User: The target is the Heliomicrobium dinitrogenase iron-molybdenum cofactor biosynthesis domain-containing protein.

Target sequence: MKVLITSTGPSLDDQVDERFGRARWLLLVDTDSRTLLEALDNHRQVNAMQGSGIKVAEIAGEKGAEWVLTGFVGPKAFAALQAMDIRIGQGVKGTARQVVESFLRGDFTAAEAPNAESHW

Starting minibinder: DPLVDAFERSLRESGMPLSEETQVAWASAFRILVRLARRGDFRRFRRLLRFLMRDPQFRKLFRQFLRSIQ

Folding the sequences together gives this model.
């Protein structure tokens, strides 16, 4: 299963970044093989454009992620993720590697509501 | 995509005081809407659009865009 984890760094040993839209790195992980498929720099741009929750949701959909695992998700990002049938694990902590192990144990229940204030 | 290009042009030419972050978000939202429409997922399309239309600035821009493609 493909999952997207928001991260402070580009490796599985880096911590979850608690902010969804403004996370430094987006890690695309195959949970079945426990492999990092891609590490995406979320503020990589020609002109220092900030990330947004809806943009990150679009990326998750394009990459075929079935879940996002992150800390806080605002209402607009939440709506975008739901529109693409992506499940949301929020309040997630630890390294991306620890999060993958927790996911495989079935420790996450899909969120039913956003847990942060609205951002555009 | 011509429709996405037209919407992004409407964003740039709107005359509205939109932050770069807002412009990025709304361009992404519109691309999601187009994806849903192309898949025939009109239920999710309408739900997302209705949510976005709660924002008066988005509503104004989206109406300007629709007029521009008539």

Model: Every structure here, and every gain, loss or tie, is computed rather than measured.

User: What does A25G do to the binder?

Model: It ranks higher and becomes the working design. Ala25, in binder helix 2, rests on target Trp120, whereas Gly25 just grazes target Ser52 and Ile54. Binder Glu21 gains contact with Ser52, while binder Trp26, Leu52 and Asp55 lose Trp120. Removing the methyl group may let the helix settle closer to the Ser52 loop.

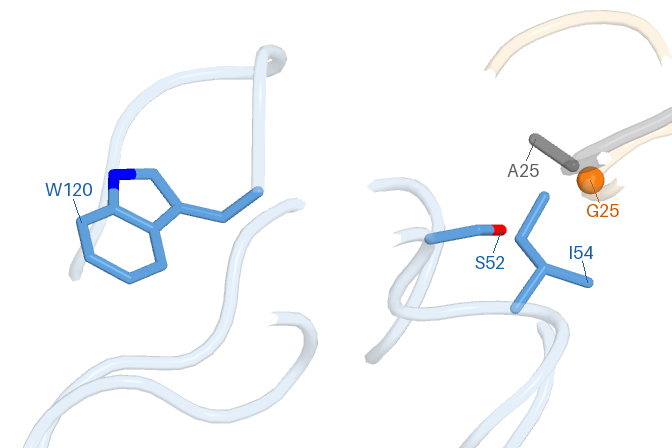
A25G near target Ser52, Ile54 and Trp120, with the old side chain gray, the new one orange and target residues blue. Each close-up shows one of several predicted models, with close polar atoms joined by dashes; the description keeps to bonds found in a majority of the models.

User: How about R31N+L48N+F51I?

Model: That ranks far lower. Binder Asn31 keeps a hydrogen bond to target Glu58 in place of arginine's salt bridge. In binder helix 3, Asn48 loses leucine's packing on target Ala79 and Ala83, and position 51 leaves Pro75, Lys76 and Ala79 for Asp85 as the binder docks differently. Lost nonpolar packing is a plausible cause, though no single edit can be blamed.

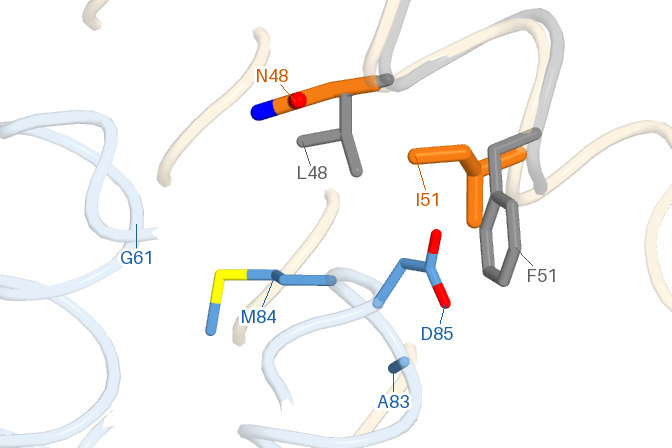
F51I and L48N with target Ala83, Met84 and Asp85, the old binder overlaid on the new pose.

User: And A29V+R44Y+L48V?

Model: The combination is predicted to be severely damaging. Beforehand, binder Ala29 brushes target Ile54, Arg44 pairs with target Asp85, and Leu48 covers target Ala79 and Ala83. The variant has no reliable placement, so its contacts cannot explain the loss.

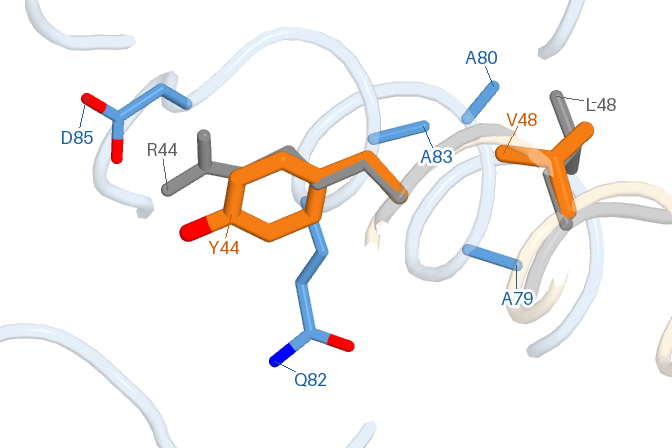
R44Y and L48V overlaid on the earlier pose, near target Ala79, Ala83 and Asp85.

User: What happens with G25L?

Model: It is far inferior by the score, and its docking is uncertain. Binder Gly25 lies against target Ser52 and Ile54, where leucine probably finds no room. That fits glycine also outranking alanine.

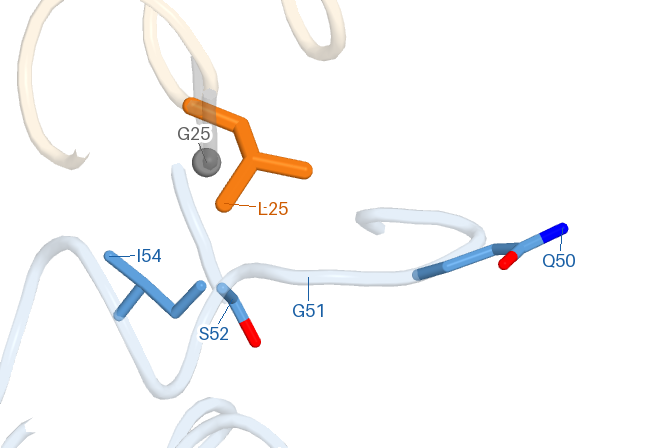
G25L beside target Gly51, Ser52 and Ile54.

User: What comes of E20T+I32V+L36K?

Model: These rank much lower, and the binder shifts. Its Thr20 skims target Gln50, where glutamate had no stable partner. Val32 keeps target Met84 but loses Glu58, and binder Glu21 leaves Ser52. Lys36 brings a charge beside target Ala83 and Met84, which may suit that nonpolar patch less than leucine does, but the effects are mixed together.

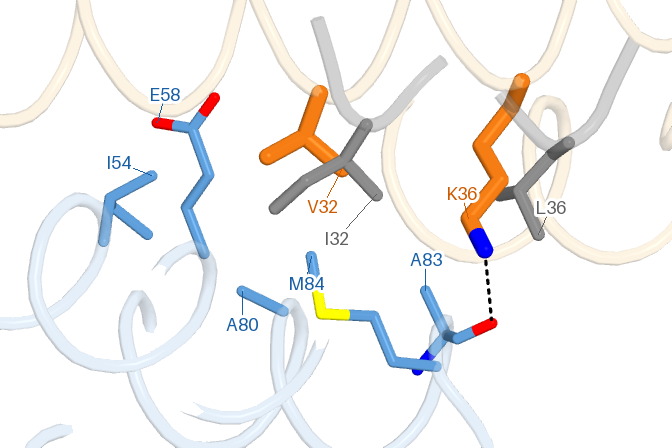
I32V and L36K with target Glu58, Ala83 and Met84.

User: Where does E21I+S28A+F51R land?

Model: Far below the working design, with a different docking arrangement. Binder position 21 gives up its salt bridge to target Arg22 and moves to Pro75 and Lys76. Ala28 lacks the hydroxyl that bonds serine to target Glu58, and Arg51 pairs with target Asp85 instead of covering Pro75, Lys76 and Ala79. Any of these could contribute.

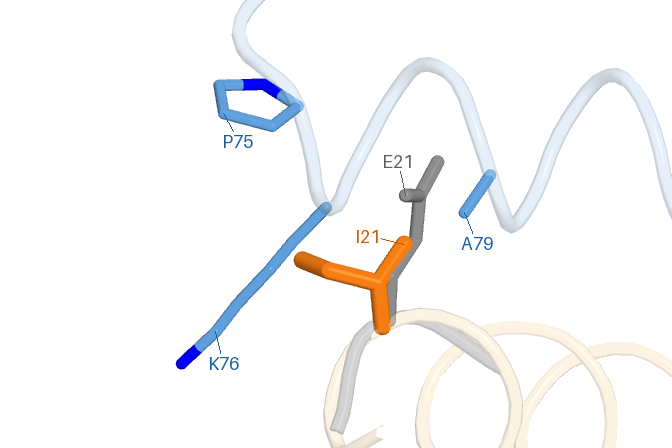
E21I near target Pro75, Lys76 and Ala79, the old binder overlaid on the new pose.

User: What about E21D+D41N+R44Q?

Model: This set is predicted to be advantageous and is carried forward. The shorter binder Asp21 trades target Arg22 and the Gln50–Ser52 stretch for Ala48 and a hydrogen bond to the Met49 backbone. Gln44 stays on target Ala83 and replaces the Asp85 salt bridge with a hydrogen bond. Loop position 41 has no lasting target contact either way. Elsewhere, binder Trp26 and Asp55 reach target Lys76, the latter through a salt bridge, and binder Arg35 packs against Gly61. The credit cannot be divided among the edits.

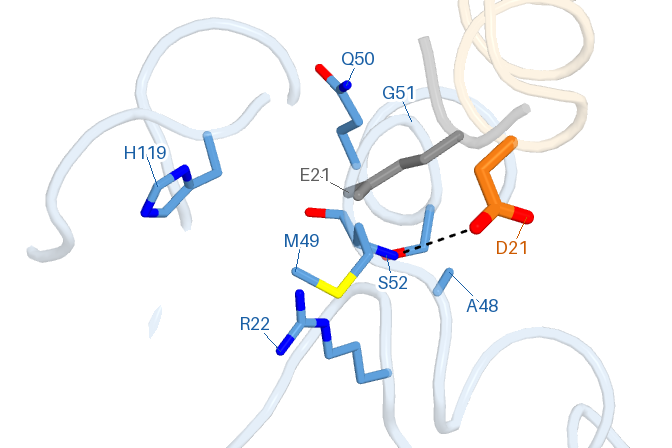
E21D with target Arg22, Ala48, Met49 and Ser52.

User: How does L36I compare?

Model: It is tolerated, ranking about level, so the working design keeps leucine. Binder Leu36 touches target Ala83, and isoleucine reaches Met84 as well. Either nonpolar shape seems adequate there.

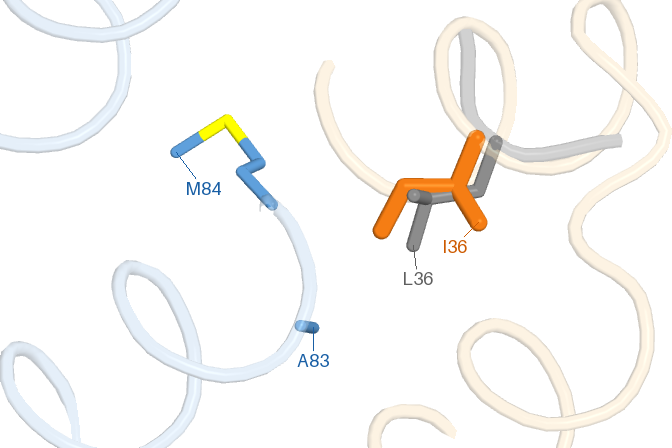
L36I beside target Ala83 and Met84.

User: And R35E?

Model: That ranks lower. Binder Arg35 donates a hydrogen bond to the backbone of target Gly61, while glutamate finds no stable partner. It also puts negative charge near target Glu58 and Glu62, so repulsion may be responsible.

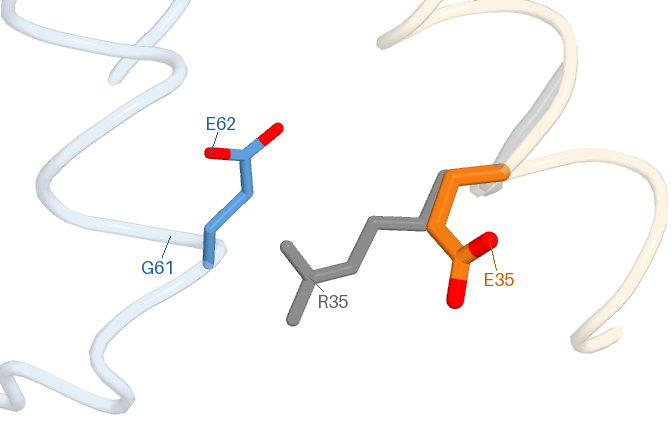
R35E near target Gly61 and Glu62.

User: What is the effect of W26M?

Model: It is superior by the score and joins the working design. Binder Trp26 touches target Lys76 and Trp120; methionine keeps only Trp120. Meanwhile, binder Asp21 moves from target Ala48 and Met49 to Gln50 and Gly51, hydrogen bonding to the Gly51 backbone. A slimmer, flexible side chain may fit Trp120 more comfortably and let the helix adjust.

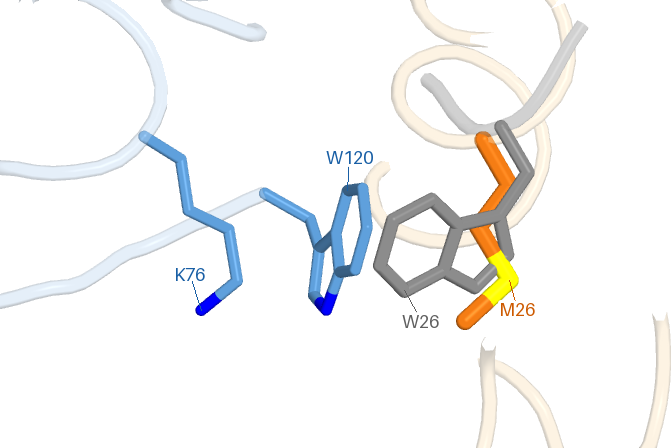
W26M with target Lys76 and Trp120.

User: What does I32V do alone?

Model: The ranking hardly moves, and isoleucine stays. Both residues sit against target Glu58 and Met84, so the extra carbon appears dispensable. This suggests that E20T or L36K drove the earlier combined loss, although the working design has since changed.

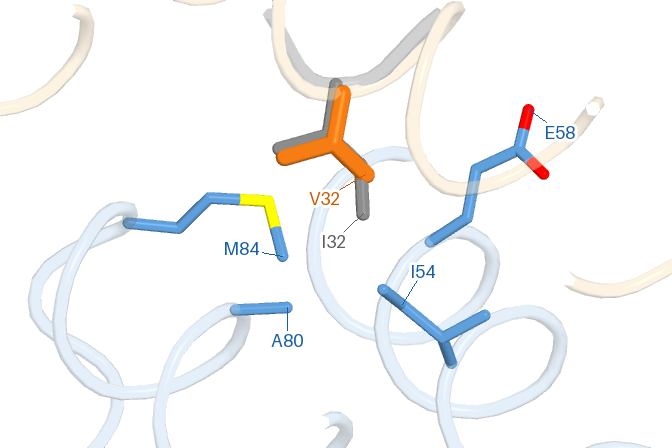
I32V beside target Glu58 and Met84.

User: How does L36F+L48I+L52F fare?

Model: It is predicted to be heavily damaging. Binder Phe36 adds target Met84 to Ala83, and Phe52 adds Ile54 to Trp120, but Ile48 loses Ala80. Binder Ala29, Ile32 and Gln44 also lose Ile54, Met84 and Ala83, respectively. The bulky rings may prop the surfaces apart, or the branching at 48 may fit poorly.

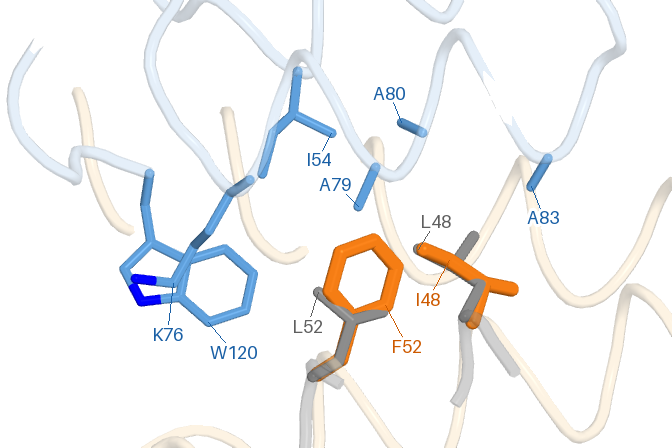
L48I and L52F with target Ile54, Ala80, Ala83 and Trp120.

User: And L48T?

Model: It ranks far lower. Binder Leu48 spans target Ala79, Ala80 and Ala83, while threonine only brushes Ala83. These small alanines offer a shallow nonpolar surface that seems to need leucine's reach and shape, consistent with the losing combinations containing asparagine, valine or isoleucine here.

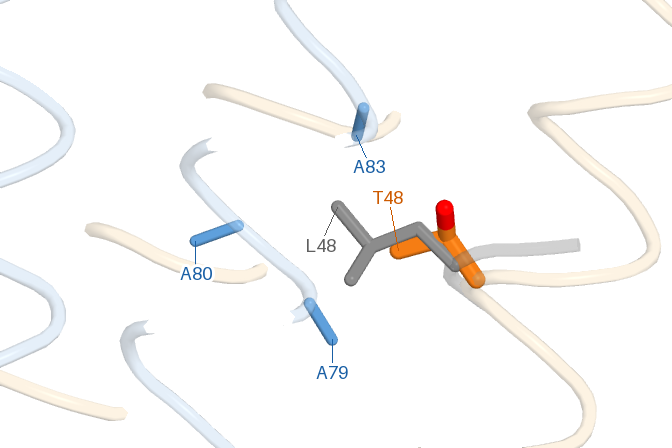
L48T facing target Ala79, Ala80 and Ala83.

User: What about I32K?

Model: By the score it is greatly inferior, and no dependable placement emerges. Binder Ile32 lies against target Glu58 and Met84. Although lysine could in principle pair with the glutamate, it would probably have to bury its long, charged side chain in a largely nonpolar spot.

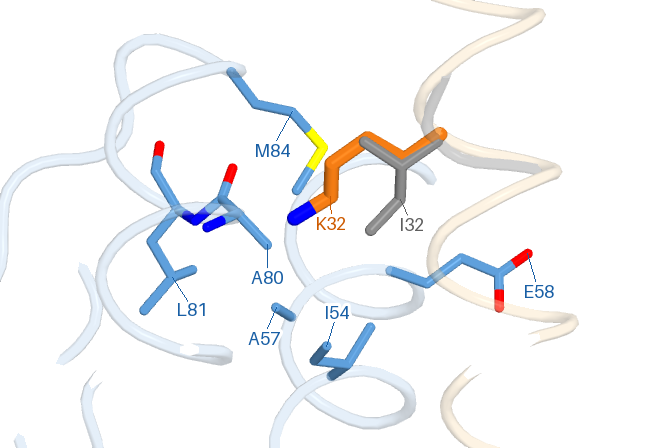
I32K overlaid on the earlier pose, near target Ile54, Glu58 and Met84.

User: And I32F?

Model: This also ranks much lower, again with uncertain docking. Phenylalanine is nonpolar but probably too large for the space by target Glu58 and Met84. With valine tolerated, binder position 32 appears to need a compact side chain.

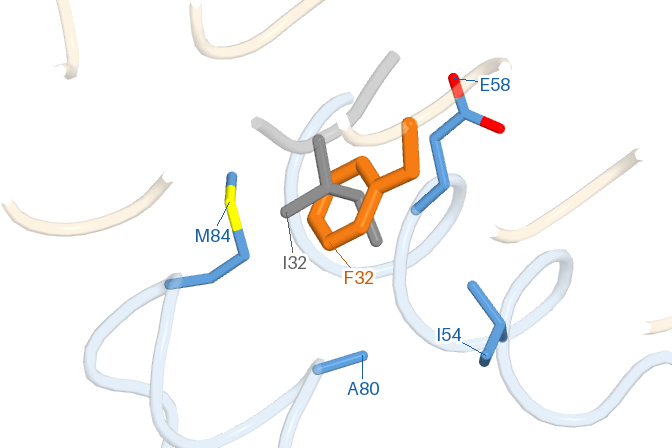
I32F near target Ile54, Glu58 and Met84.

User: What does F51R do alone?

Model: It is predicted to be strongly damaging. Binder Phe51 covers target Pro75, Lys76 and Ala79, whereas Arg51 ends up at Asp85 with the binder repositioned. All the variants replacing this phenylalanine dock differently, suggesting that its ring anchors helix 3.

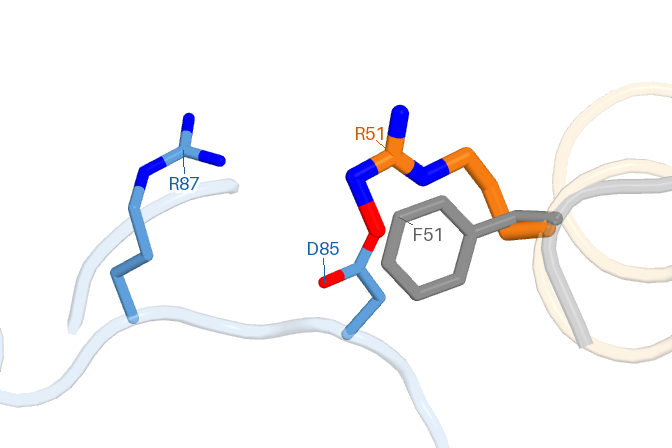
F51R with target Asp85 and Arg87, the old binder overlaid on the new pose.

User: How about R35T?

Model: It is tolerated with essentially no change, and arginine is retained. Binder Thr35 loses the hydrogen bond and packing with target Gly61, and binder Leu48 slips off Ala80. Since threonine and glutamate both forfeit Gly61, the penalty for R35E more likely comes from its charge.

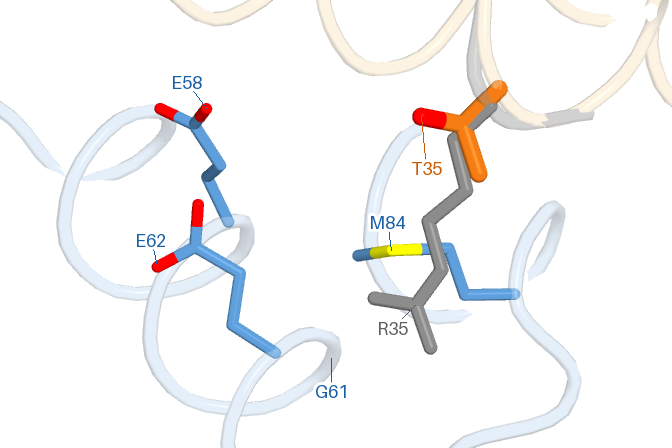
R35T near target Glu58, Gly61 and Glu62.

User: Which design is best overall, and what does this target want?

Model: The working design with E21D+A25G+W26M+D41N+R44Q ranks far above the start and has a confidently predicted interface.

Final sequence: DPLVDAFERSLRESGMPLSEDTQVGMASAFRILVRLARRGNFRQFRRLLRFLMRDPQFRKLFRQFLRSIQ

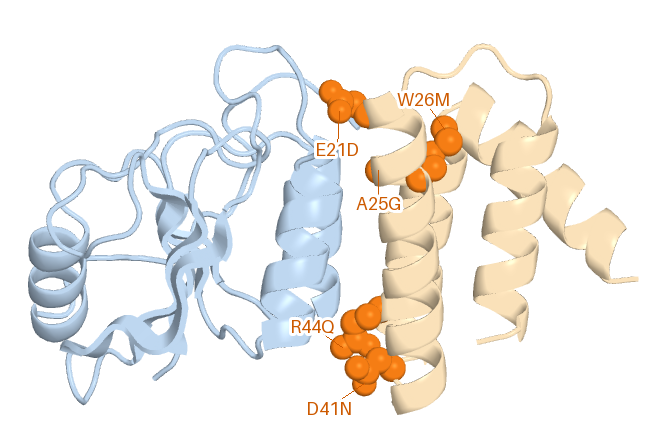
The final complex, with the target pale blue, the binder pale orange and side chains that differ from the start as orange spheres.

The predictions favor closely fitted nonpolar side chains at the center: binder Leu48 over target Ala79, Ala80 and Ala83; Phe51 over Pro75, Lys76 and Ala79; and isoleucine or valine at 32 against Glu58 and Met84. Binder position 25 does best as glycine, and 26 as methionine beside target Trp120, which binder Leu52 and Phe58 also touch. Position 36 accepts leucine or isoleucine.

Around this center, binder Asp21 meets target Arg22 and the Gly51 backbone, binder Ser28 and Arg31 engage Glu58, and binder Asp55 pairs with Lys76. These polar contacts are modelled, but no round isolates their value.

The predictions argue against bulk at binder position 25, a large or charged residue at 32, negative charge at 35, and replacing Leu48 or Phe51 with the shorter or more polar residues tried.